The target is a putative plasmid stabilization system protein from Nostocales, and the sequence used here may be one domain of it. Its binding site consists mostly of loops, including the N-terminus, along with some strand and helix residues. The binder is an antibody Fv with a heavy chain (HC) and a light chain (LC).

Target sequence: MEYHIDLKSCAERDLGKLAQAIKGAVGVVINSLKKNPRPLGVKKLYHNQDLYRVRVKDHRIIYKINDLSHEVLIVTIGPRNKVYRNI

Starting design: VH: EVQLVESGGGLVQPGRSLKLSCLASGSLFNVKVMKWIRQAPGKGLEWVASIIIDSGSTYYADTVKGRFTISRDNARNTLYLQMTSLRSEDTALYYCAATAIGGSGRVSEFWGPGTVVTVSS VL: EIVLTQSPTTMAASPGEKVTLNCLASSSIYGITWYQQKSGASPKLWIYGFNNLASGVPNRFSGSGSGTSYSLAISSMEAEDVATYYCLHVDSSSGYTFGAGTKLELK

This is the structural model for those sequences.
């Protein structure tokens, strides 16, 4: 089953601010979550939250998975030292 | 609040066809997925098929793939399950279910009372 | 394909007892969904995601687990908790997989 990808407004802004090279790599990874929302190397953040993290170079994509509705919500995108700030 | 009512179940012979309907009413705005789930007498739950509301994409359990078709009529707020080449193993109570996500991300799921399908010679 | 094994098949508990129902996955997964079904009624979503109780579910219910081992707990059994409980795993490749259920009875 494929998942529908949606982005929070802040994640859309995060994506728009990325340098072109990293933006392309991030976009490929986000699109791949449609077929596999839990790829190899994914990390679940906090056992009491539905948050997940994948790496793209020195950046992270933070997202939620809703299996019952088949949705992935991209919450924030950014460098390792910044991306966890407001989650 | 979503209300679901299934209909179209009945007694049919093996190899025949049957079309189930599920009428949805209430606040459908947040419904993201609709599903058919079945339960054989005295048995557990088994997923049959799903339709993603936004994309219209459909998915099927391996046990029904190629024989069953899920579809939706948006104008009538009705979910369908077209069943062909029916087998005795398809005998079950068929539930319609709808999964909704509210603005806070809170999940709600609504189920109908089900419609009985009996496949017997 | 993930197989979910629920144990015990049947359990009885007295009012006030702590109850734990188990769901074992055939390989590591990231979480489980639980349904409650009372005799003669449609299933109800009970626990989803990271221990989120569905609307109307009493706070005496909780979910826990990681890897292959998951459980639903009732801190203090009540008569209204008599039901069959199903665990569910949703996978992008194989769809929805239910366990066979645990029937919880009043002792």
């Amino acid at each position: 089953m494929e998942y529908h990808i949606d982005l929070k407004s802040c994640a859309e802004r995060d994506l728009g601010k990325l340098a072109q090279a990293i933006k392309g790599a991030v976009g490929v990874v986000i699109n791949s979550l449609k077929k596999n929302p839990r790829p190899l190397g994914v990390k679940k953040l906090y056992h009491n939250q539905d948050l997940y993290r994948v790496r793209v170079k020195d950046h992270r994509i933070i997202y939620k998975i809703n299996d019952l509705s088949h949705e992935v919500l991209i919450v924030t995108i950014g460098p390792r030292n910044k991306v966890y700030r407001n989650i | 609040e979503v209300q679901l009512v299934e209909s179209g179940g009945g007694l049919v012979q093996p190899g025949r066809s049957l079309k189930l309907s599920c009428l949805a009413s209430g606040s459908l705005f947040n419904v993201k997925v609709m599903k058919w789930i079945r339960q054989a007498p005295g048995k557990g739950l088994e997923w049959v098929a799903s339709i993603i509301i936004d994309s219209g994409s459909t998915y099927y359990a391996d046990t029904v793939k190629g024989r069953f078709t899920i579809s939706r009529d948006n104008a009538r707020n009705t979910l369908y399950l077209q069943m062909t080449s029916l087998r005795s193993e398809d005998t079950a109570l068929y539930y319609c279910a709808a999964t909704a996500i509210g603005g806070s991300g809170r999940v709600s799921e609504f189920w109908g009372p089900g419609t009985v399908v009996t496949v017997s010679s | 394909e993930i197989v979910l094994t629920q144990s015990p098949t049947t359990m009885a508990a007295s009012p006030g007892e702590k109850v734990t129902l188990n769901c074992l996955a055939s390989s590591s997964i990231y979480g489980i969904t639980w349904y409650q079904q009372k005799s003669g009624a449609s299933p109800k979503l009970w626990i989803y995601g990271f221990n989120n109780l569905a609307s109307g579910v009493p706070n005496r219910f909780s979910g826990s687990g990681s890897g292959t081992s998951y459980s639903l707990a009732i801190s203090s059994m009540e008569a209204e908790d008599v039901a069959t409980y199903y665990c569910l795993h949703v996978d992008s490749s194989s769809g929805y997989t239910f366990g066979a259920g645990t029937k919880l009875e009043l002792k």

All structures and outcomes here are computed predictions, and none has been checked by experiment. Numbering runs sequentially along each chain, without an antibody scheme. Binder residues carry HC or LC, and unprefixed residues belong to the target.

At the start, both chains gather around the target's D67 to E71 segment. HC W47, HC Y59 and LC Y96 meet M1, while LC Y30 rests against R38, V42, K44 and Y52. Each mutant is built from and compared with the working design, the best one so far.

## Mutant 1: HC 33 with LC 49, 50 and 92

This mutant combines V to N at HC position 33 with G to Y at LC position 49, F to M at LC position 50 and S to F at LC position 92. It ranks lower.

In the starting design, HC V33 touches S69, LC G49 grazes D50, and LC F50 lies against K44, N48 and Q49. LC S92, in CDR-L3, packs against Y3 and hydrogen bonds to the backbones of M1 and K35, a polar setting that may not suit phenylalanine. The mutant cannot be placed reliably on the target, however, and no single substitution can be blamed. All are dropped.

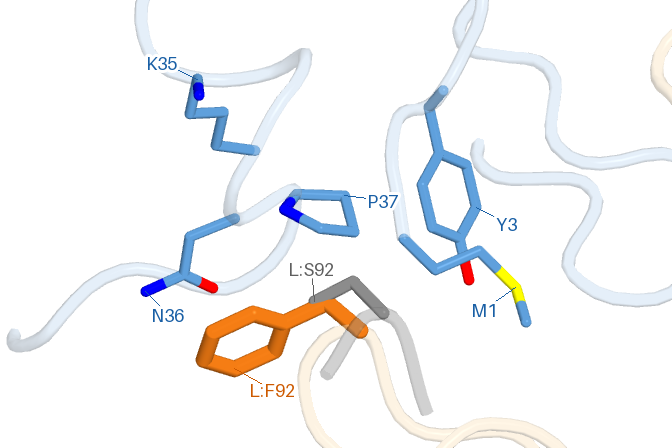
S to F at LC position 92, with the old side chain gray, the new one orange, and target M1, Y3, K35, N36 and P37 blue. Dashes in these pictures mark polar contacts in a single prediction; a bond that most other predictions lack is treated as absent in the text.

## Mutant 2: HC 33

On its own, V to L at HC position 33 comes out behind in the prediction. This CDR-H1 valine sits against S69, where the longer leucine may not fit, though the mutant's binding geometry is too uncertain to confirm that. Valine stays.

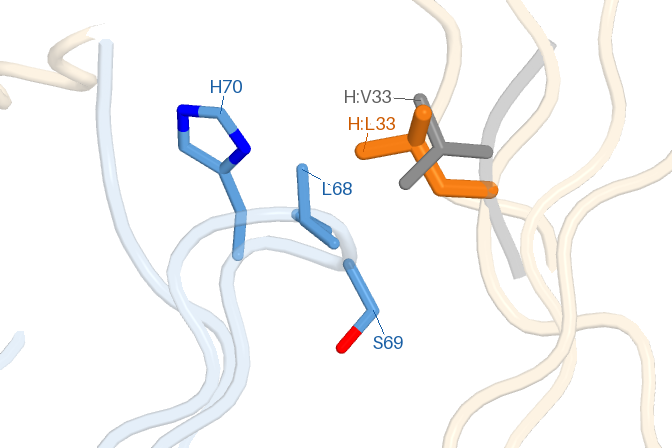
V to L at HC position 33, beside target L68, S69 and H70.

## Mutant 3: HC 33 and 35 with LC 30 and 49

Here V to L at HC position 33 joins K to M at HC position 35, Y to D at LC position 30 and G to Y at LC position 49. The result is a predicted loss.

HC K35 and LC G49 only brush the target beforehand, whereas LC Y30 in CDR-L1 covers R38, V42, K44 and Y52. Aspartate could complement the positive charges there, but it lacks the ring's broad surface. With no dependable model of the complex, and a leucine already unfavorable alone, the cause remains open. The working design is unchanged.

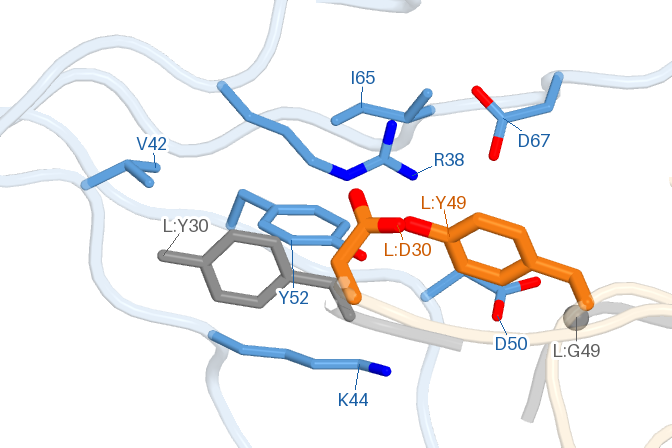
Y to D at LC position 30 and G to Y at LC position 49, overlaid on the earlier pose near target R38, V42, K44, D50 and Y52.

## Mutant 4: HC 54

With D to S at HC position 54, the modelled interaction gets much stronger. The aspartate in CDR-H2 lies close to E71, another negative charge, while the neutral serine only skims H4. Relief of repulsion in this setting is a plausible reason. Elsewhere, HC V107 gains contact with L68, and LC S92 loses its hydrogen bond to K35. This mutant becomes the working design.

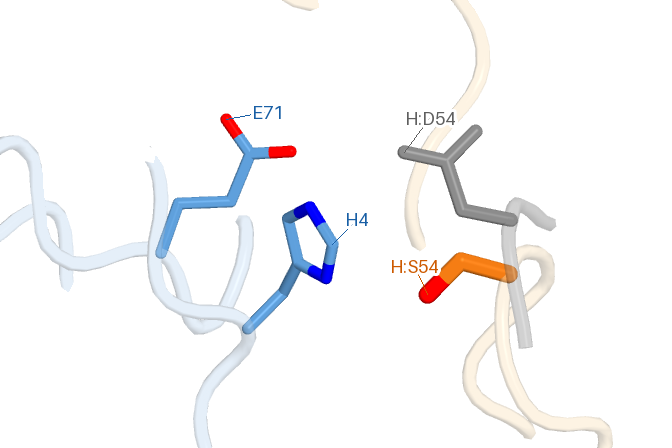
D to S at HC position 54, with target H4 and E71.

## Mutant 5: HC 50

Changing S to G at HC position 50 brings a large predicted loss. Neither residue makes steady target contact from this CDR-H2 position, so the effect appears indirect. HC V107 leaves L68, and the hydrogen bonds to D50 from LC N52 and the LC F50 backbone disappear. Serine is retained.

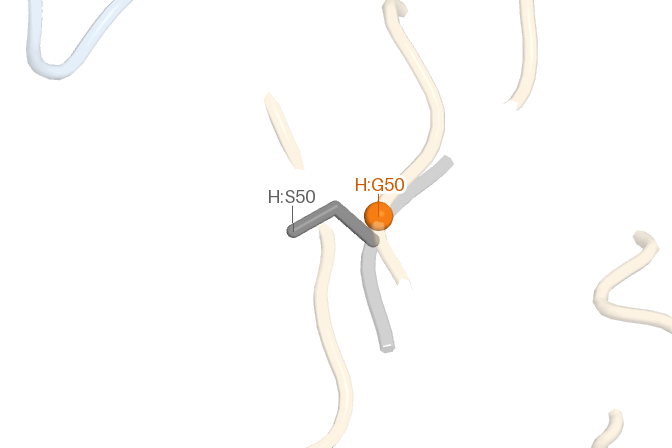
S to G at HC position 50, with no target residue near enough to draw.

## Mutant 6: LC 90

The mutant with V to I at LC position 90 ranks about level with the working design. In CDR-L3, isoleucine keeps valine's contact with D67 and also reaches L68. Meanwhile, HC T99 loses contact with S69, and LC Y96 loses its hydrogen bond to H70. These changes may cancel, and the substitution is not adopted.

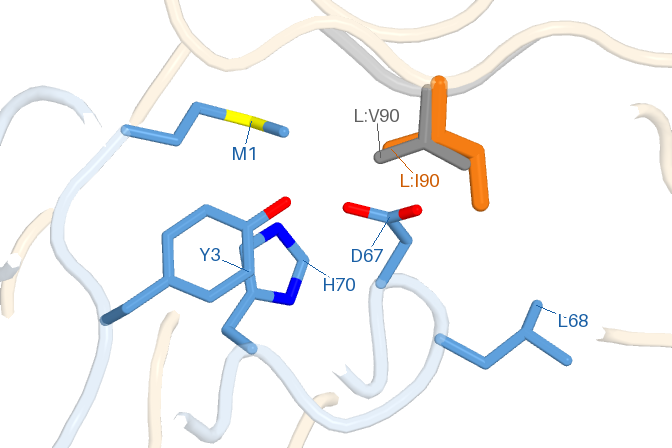
V to I at LC position 90, among target M1, Y3, D67, L68 and H70.

## Mutant 7: HC 99

After T to Y at HC position 99, the design ranks far lower. The compact threonine in CDR-H3 nestles against L68 and S69. An aromatic ring probably needs more room than this spot offers, although no trustworthy pose emerges to show it. Threonine remains.

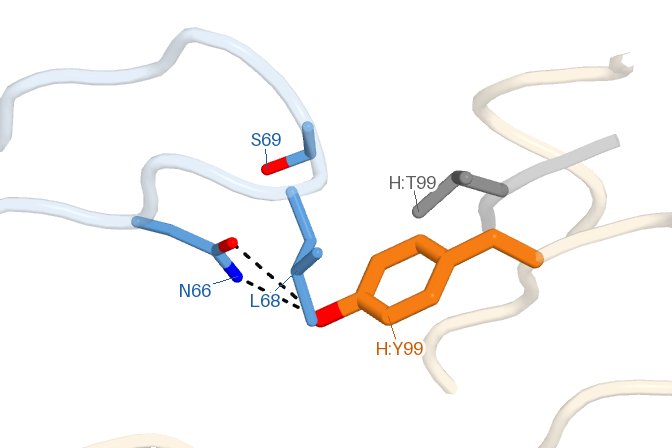
T to Y at HC position 99, next to target N66, L68 and S69.

## Mutant 8: HC 105

G to L at HC position 105 makes the modelled interaction much weaker. The CDR-H3 glycine scarcely meets N66. Leucine reaches K64 and L73, but the binder shifts on the target and HC V107 comes away from L68. The new contacts seem to cost a better overall fit, so glycine is kept.

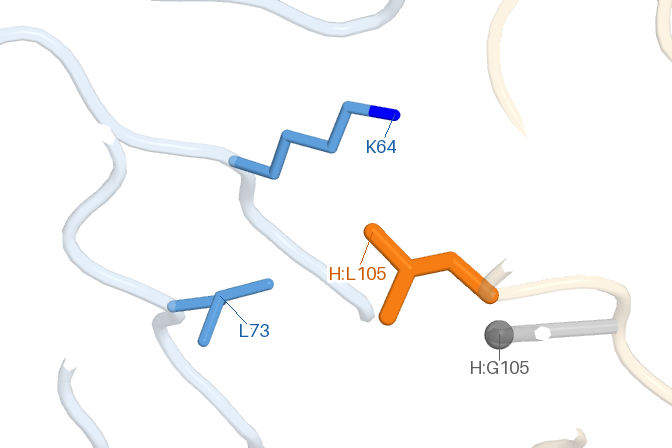
G to L at HC position 105, with target K64 and L73.

## Mutant 9: HC 101

I to T at HC position 101 leaves the prediction essentially unchanged. This CDR-H3 residue trades packing against S69 for a hydrogen bond to E71, and LC S92 regains its bond to the K35 backbone. The polar contacts appear to be worth about as much as the packing they replace. The working design keeps isoleucine.

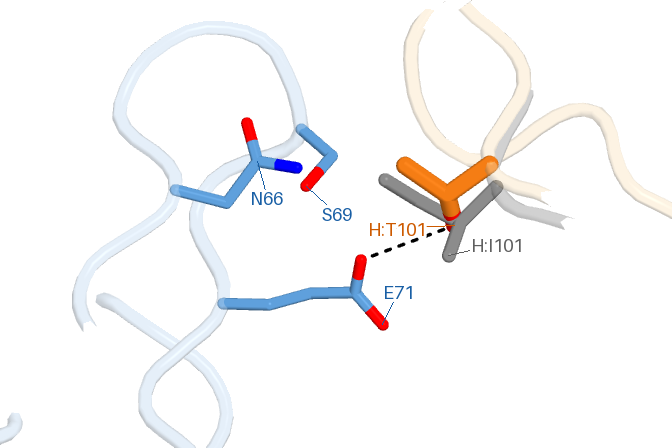
I to T at HC position 101, near target N66, S69 and E71.

## Mutant 10: HC 52 and 59 with LC 31 and 90

Together, I to V at HC position 52, Y to R at HC position 59, G to D at LC position 31 and V to I at LC position 90 come out ahead in the prediction.

Contacts reorganize around the target's N-terminus. In CDR-H2, HC V52 keeps H70 and adds M1, while HC R59 holds M1 but lacks tyrosine's hydrogen bond to the E2 backbone. HC S57 now supplies that bond, and both it and HC S50 touch M1 as HC W47 lets go.

LC I90 again adds L68. LC D31 in CDR-L1 puts a negative charge near D67, where glycine had no steady contact, and the CDR-L2 hydrogen bonds to D50 are lost. A favorable combination can thus include apparent liabilities. All four substitutions carry forward, with none individually credited.

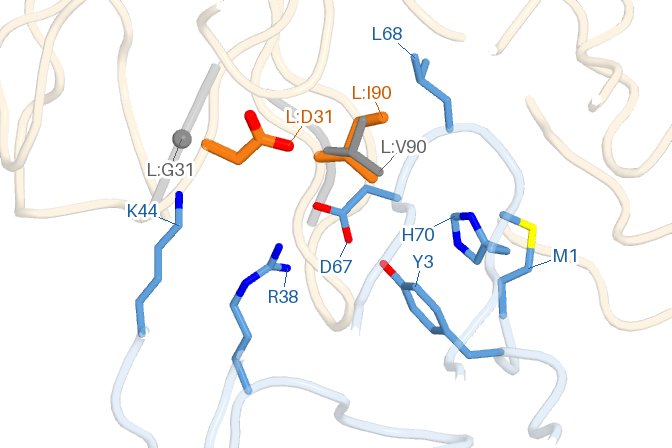
V to I at LC position 90 and G to D at LC position 31, with target residues including R38, K44, D67 and L68.

## Mutant 11: HC 50 again

In the new working design, S to G at HC position 50 gives a predicted gain. Serine now packs against M1, whereas glycine hardly reaches it. HC V33 picks up M1 instead, and LC S92 loses contact with P37.

Removing the side chain may let M1 settle differently among its rearranged neighbors. The same substitution ranks far lower in mutant 5, so its effect depends on the surrounding sequence. This time glycine is adopted.

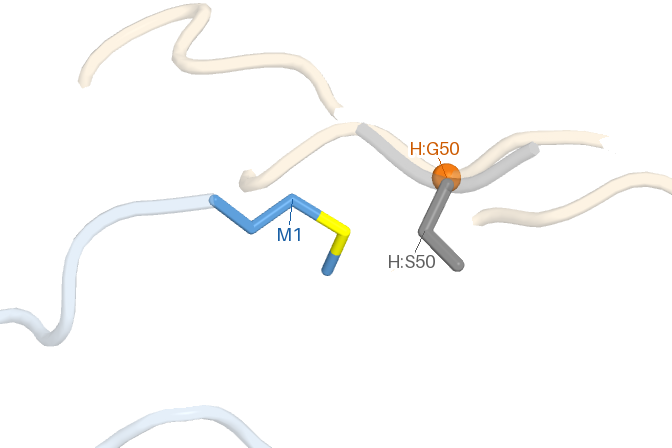
S to G at HC position 50, beside target M1.

## Mutant 12: LC 90 again

I to L at LC position 90 falls far behind in the prediction. Isoleucine contacts D67 and L68, while leucine contacts D67 and H70. HC V33 also loses M1, and LC Y96 loses its packing against H70. The two side chains are isomers, which points to shape: valine and isoleucine branch next to the backbone, whereas leucine branches farther out and may disturb its neighbors. Isoleucine stays.

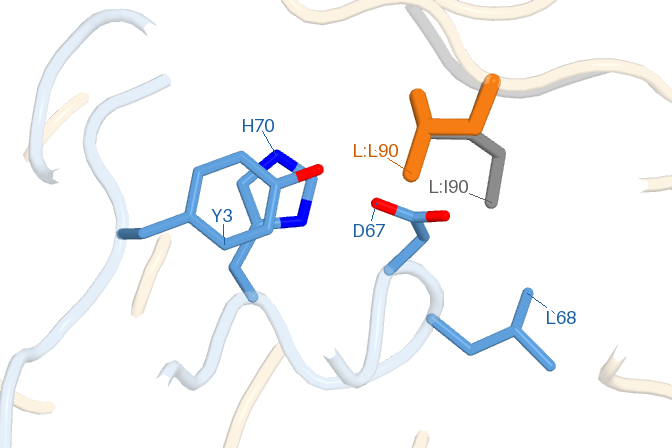
I to L at LC position 90, among target Y3, D67, L68 and H70.

## Mutant 13: HC 99 and 109 with LC 48 and 51

This mutant carries T to I at HC position 99, E to K at HC position 109, Y to M at LC position 48 and N to R at LC position 51. It ranks much lower.

Beforehand, HC T99 and the framework residue LC Y48 press against L68, HC E109 in CDR-H3 lightly touches it, and LC N51 in CDR-L2 hydrogen bonds to Q49. Reshaping the surroundings of L68 or adding positive charge could each be costly, but the new complex is too uncertain to interpret. None of the substitutions is kept.

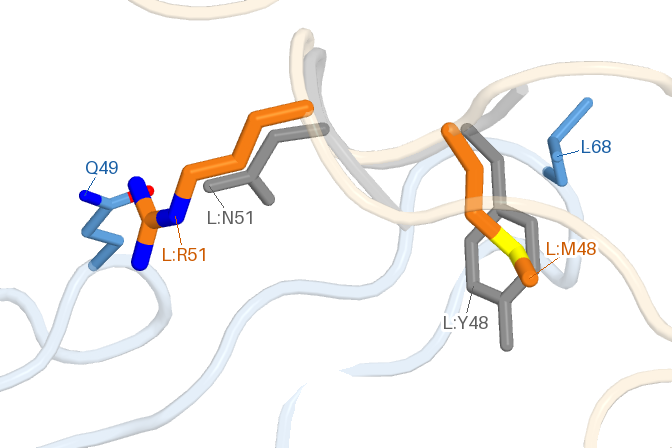
N to R at LC position 51 and Y to M at LC position 48, superimposed on the earlier pose with target Q49 and L68.

## Mutant 14: HC 54 and 59 with LC 30 and 50

With S to D at HC position 54, R to Q at HC position 59, Y to F at LC position 30 and F to V at LC position 50, the modelled interaction gets stronger.

HC Q59 packs against M1 as arginine did and adds a hydrogen bond to its backbone, a role that suits an amide. LC Y96 gains contact with M1 as HC V33 loses it. LC F30 preserves tyrosine's packing and backbone hydrogen bond to K44, suggesting that the hydroxyl is dispensable. LC position 50 only grazes K44 before and after.

The restored HC D54 has no steady target contact, so its earlier conflict with E71 seems not to apply here. The whole set enters the working design, with individual contributions unresolved.

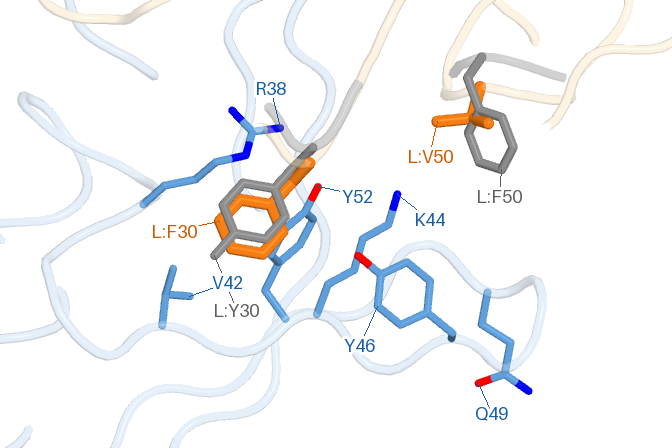
Y to F at LC position 30 and F to V at LC position 50, with target R38, V42, K44, Y46, Q49 and Y52.

## Mutant 15: HC 99 again

T to V at HC position 99 makes no appreciable difference to the ranking. Valine has nearly the same shape as threonine and likewise rests against L68 and S69, so size probably matters more here than the hydroxyl. Threonine is retained.

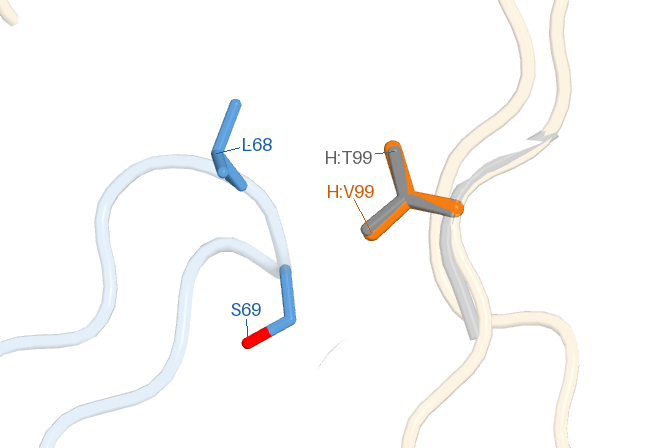
T to V at HC position 99, beside target L68 and S69.

## Mutant 16: HC 32, 57 and 101 with LC 33

Combining K to G at HC position 32, S to Y at HC position 57, I to R at HC position 101 and T to L at LC position 33 produces a large predicted loss.

In the working design, HC K32 in CDR-H1 touches S69 and forms a salt bridge with E71. HC S57 bonds to the E2 backbone, HC I101 meets S69, and LC T33 in CDR-L1 meets L68. Glycine cannot form the salt bridge, and the other substitutions add bulk at existing contacts. No reliable pose shows which matters most, and the set is discarded.

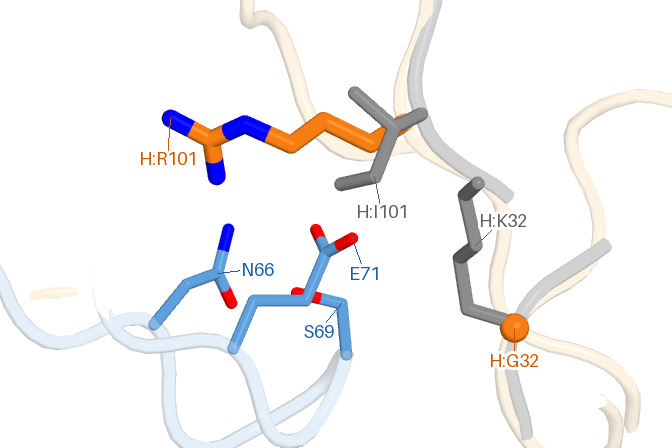
I to R at HC position 101 and K to G at HC position 32, placed on the earlier pose near target N66, S69 and E71.

## The resulting design

Mutant 14 is the best design overall, ranking far above the start with a confidently predicted interface. It differs from the start by HC G50, HC V52, HC Q59, LC F30, LC D31, LC V50 and LC I90.

Final design: VH: EVQLVESGGGLVQPGRSLKLSCLASGSLFNVKVMKWIRQAPGKGLEWVAGIVIDSGSTQYADTVKGRFTISRDNARNTLYLQMTSLRSEDTALYYCAATAIGGSGRVSEFWGPGTVVTVSS VL: EIVLTQSPTTMAASPGEKVTLNCLASSSIFDITWYQQKSGASPKLWIYGVNNLASGVPNRFSGSGSGTSYSLAISSMEAEDVATYYCLHIDSSSGYTFGAGTKLELK

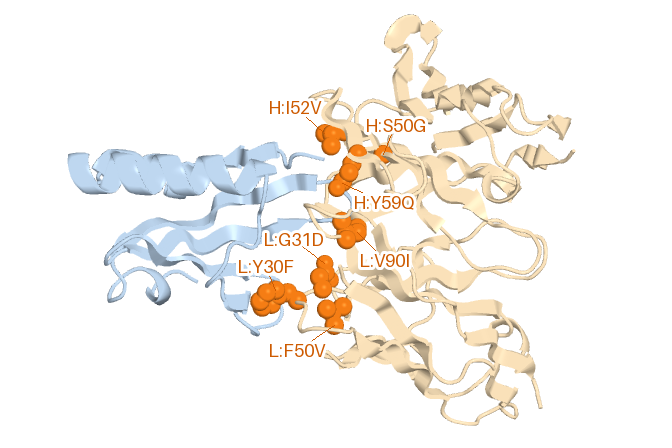
The whole final complex, with the target pale blue, the binder pale orange, and side chains that differ from the start as orange spheres.

The predictions favor a close fit around L68 and S69. HC T99, HC V107, LC T33, LC L45, LC Y48 and LC I90 surround L68, while HC V33 and HC I101 meet S69, and HC K32 offers a positive charge to E71. Side chains that branch next to the backbone suit this region: valine at HC 33, threonine or valine at HC 99, isoleucine or threonine at HC 101, and valine or isoleucine at LC 90.

At the N-terminus, the favored design packs HC V52 and LC Y96 against M1 and H70, with the neutral polar HC S57 and HC Q59 bonding to the target backbone. An aromatic ring at LC 30 covers the patch around V42 and K44, and the small LC S92 bonds to the K35 backbone.

The predictions disfavor leucine at HC 33, HC 105 and LC 90, tyrosine at HC 99, and probably an acidic HC 54 when it lies near E71. They favor glycine at HC 50 only in the design whose contacts around M1 have rearranged, so that choice needs reassessing whenever its neighbors change.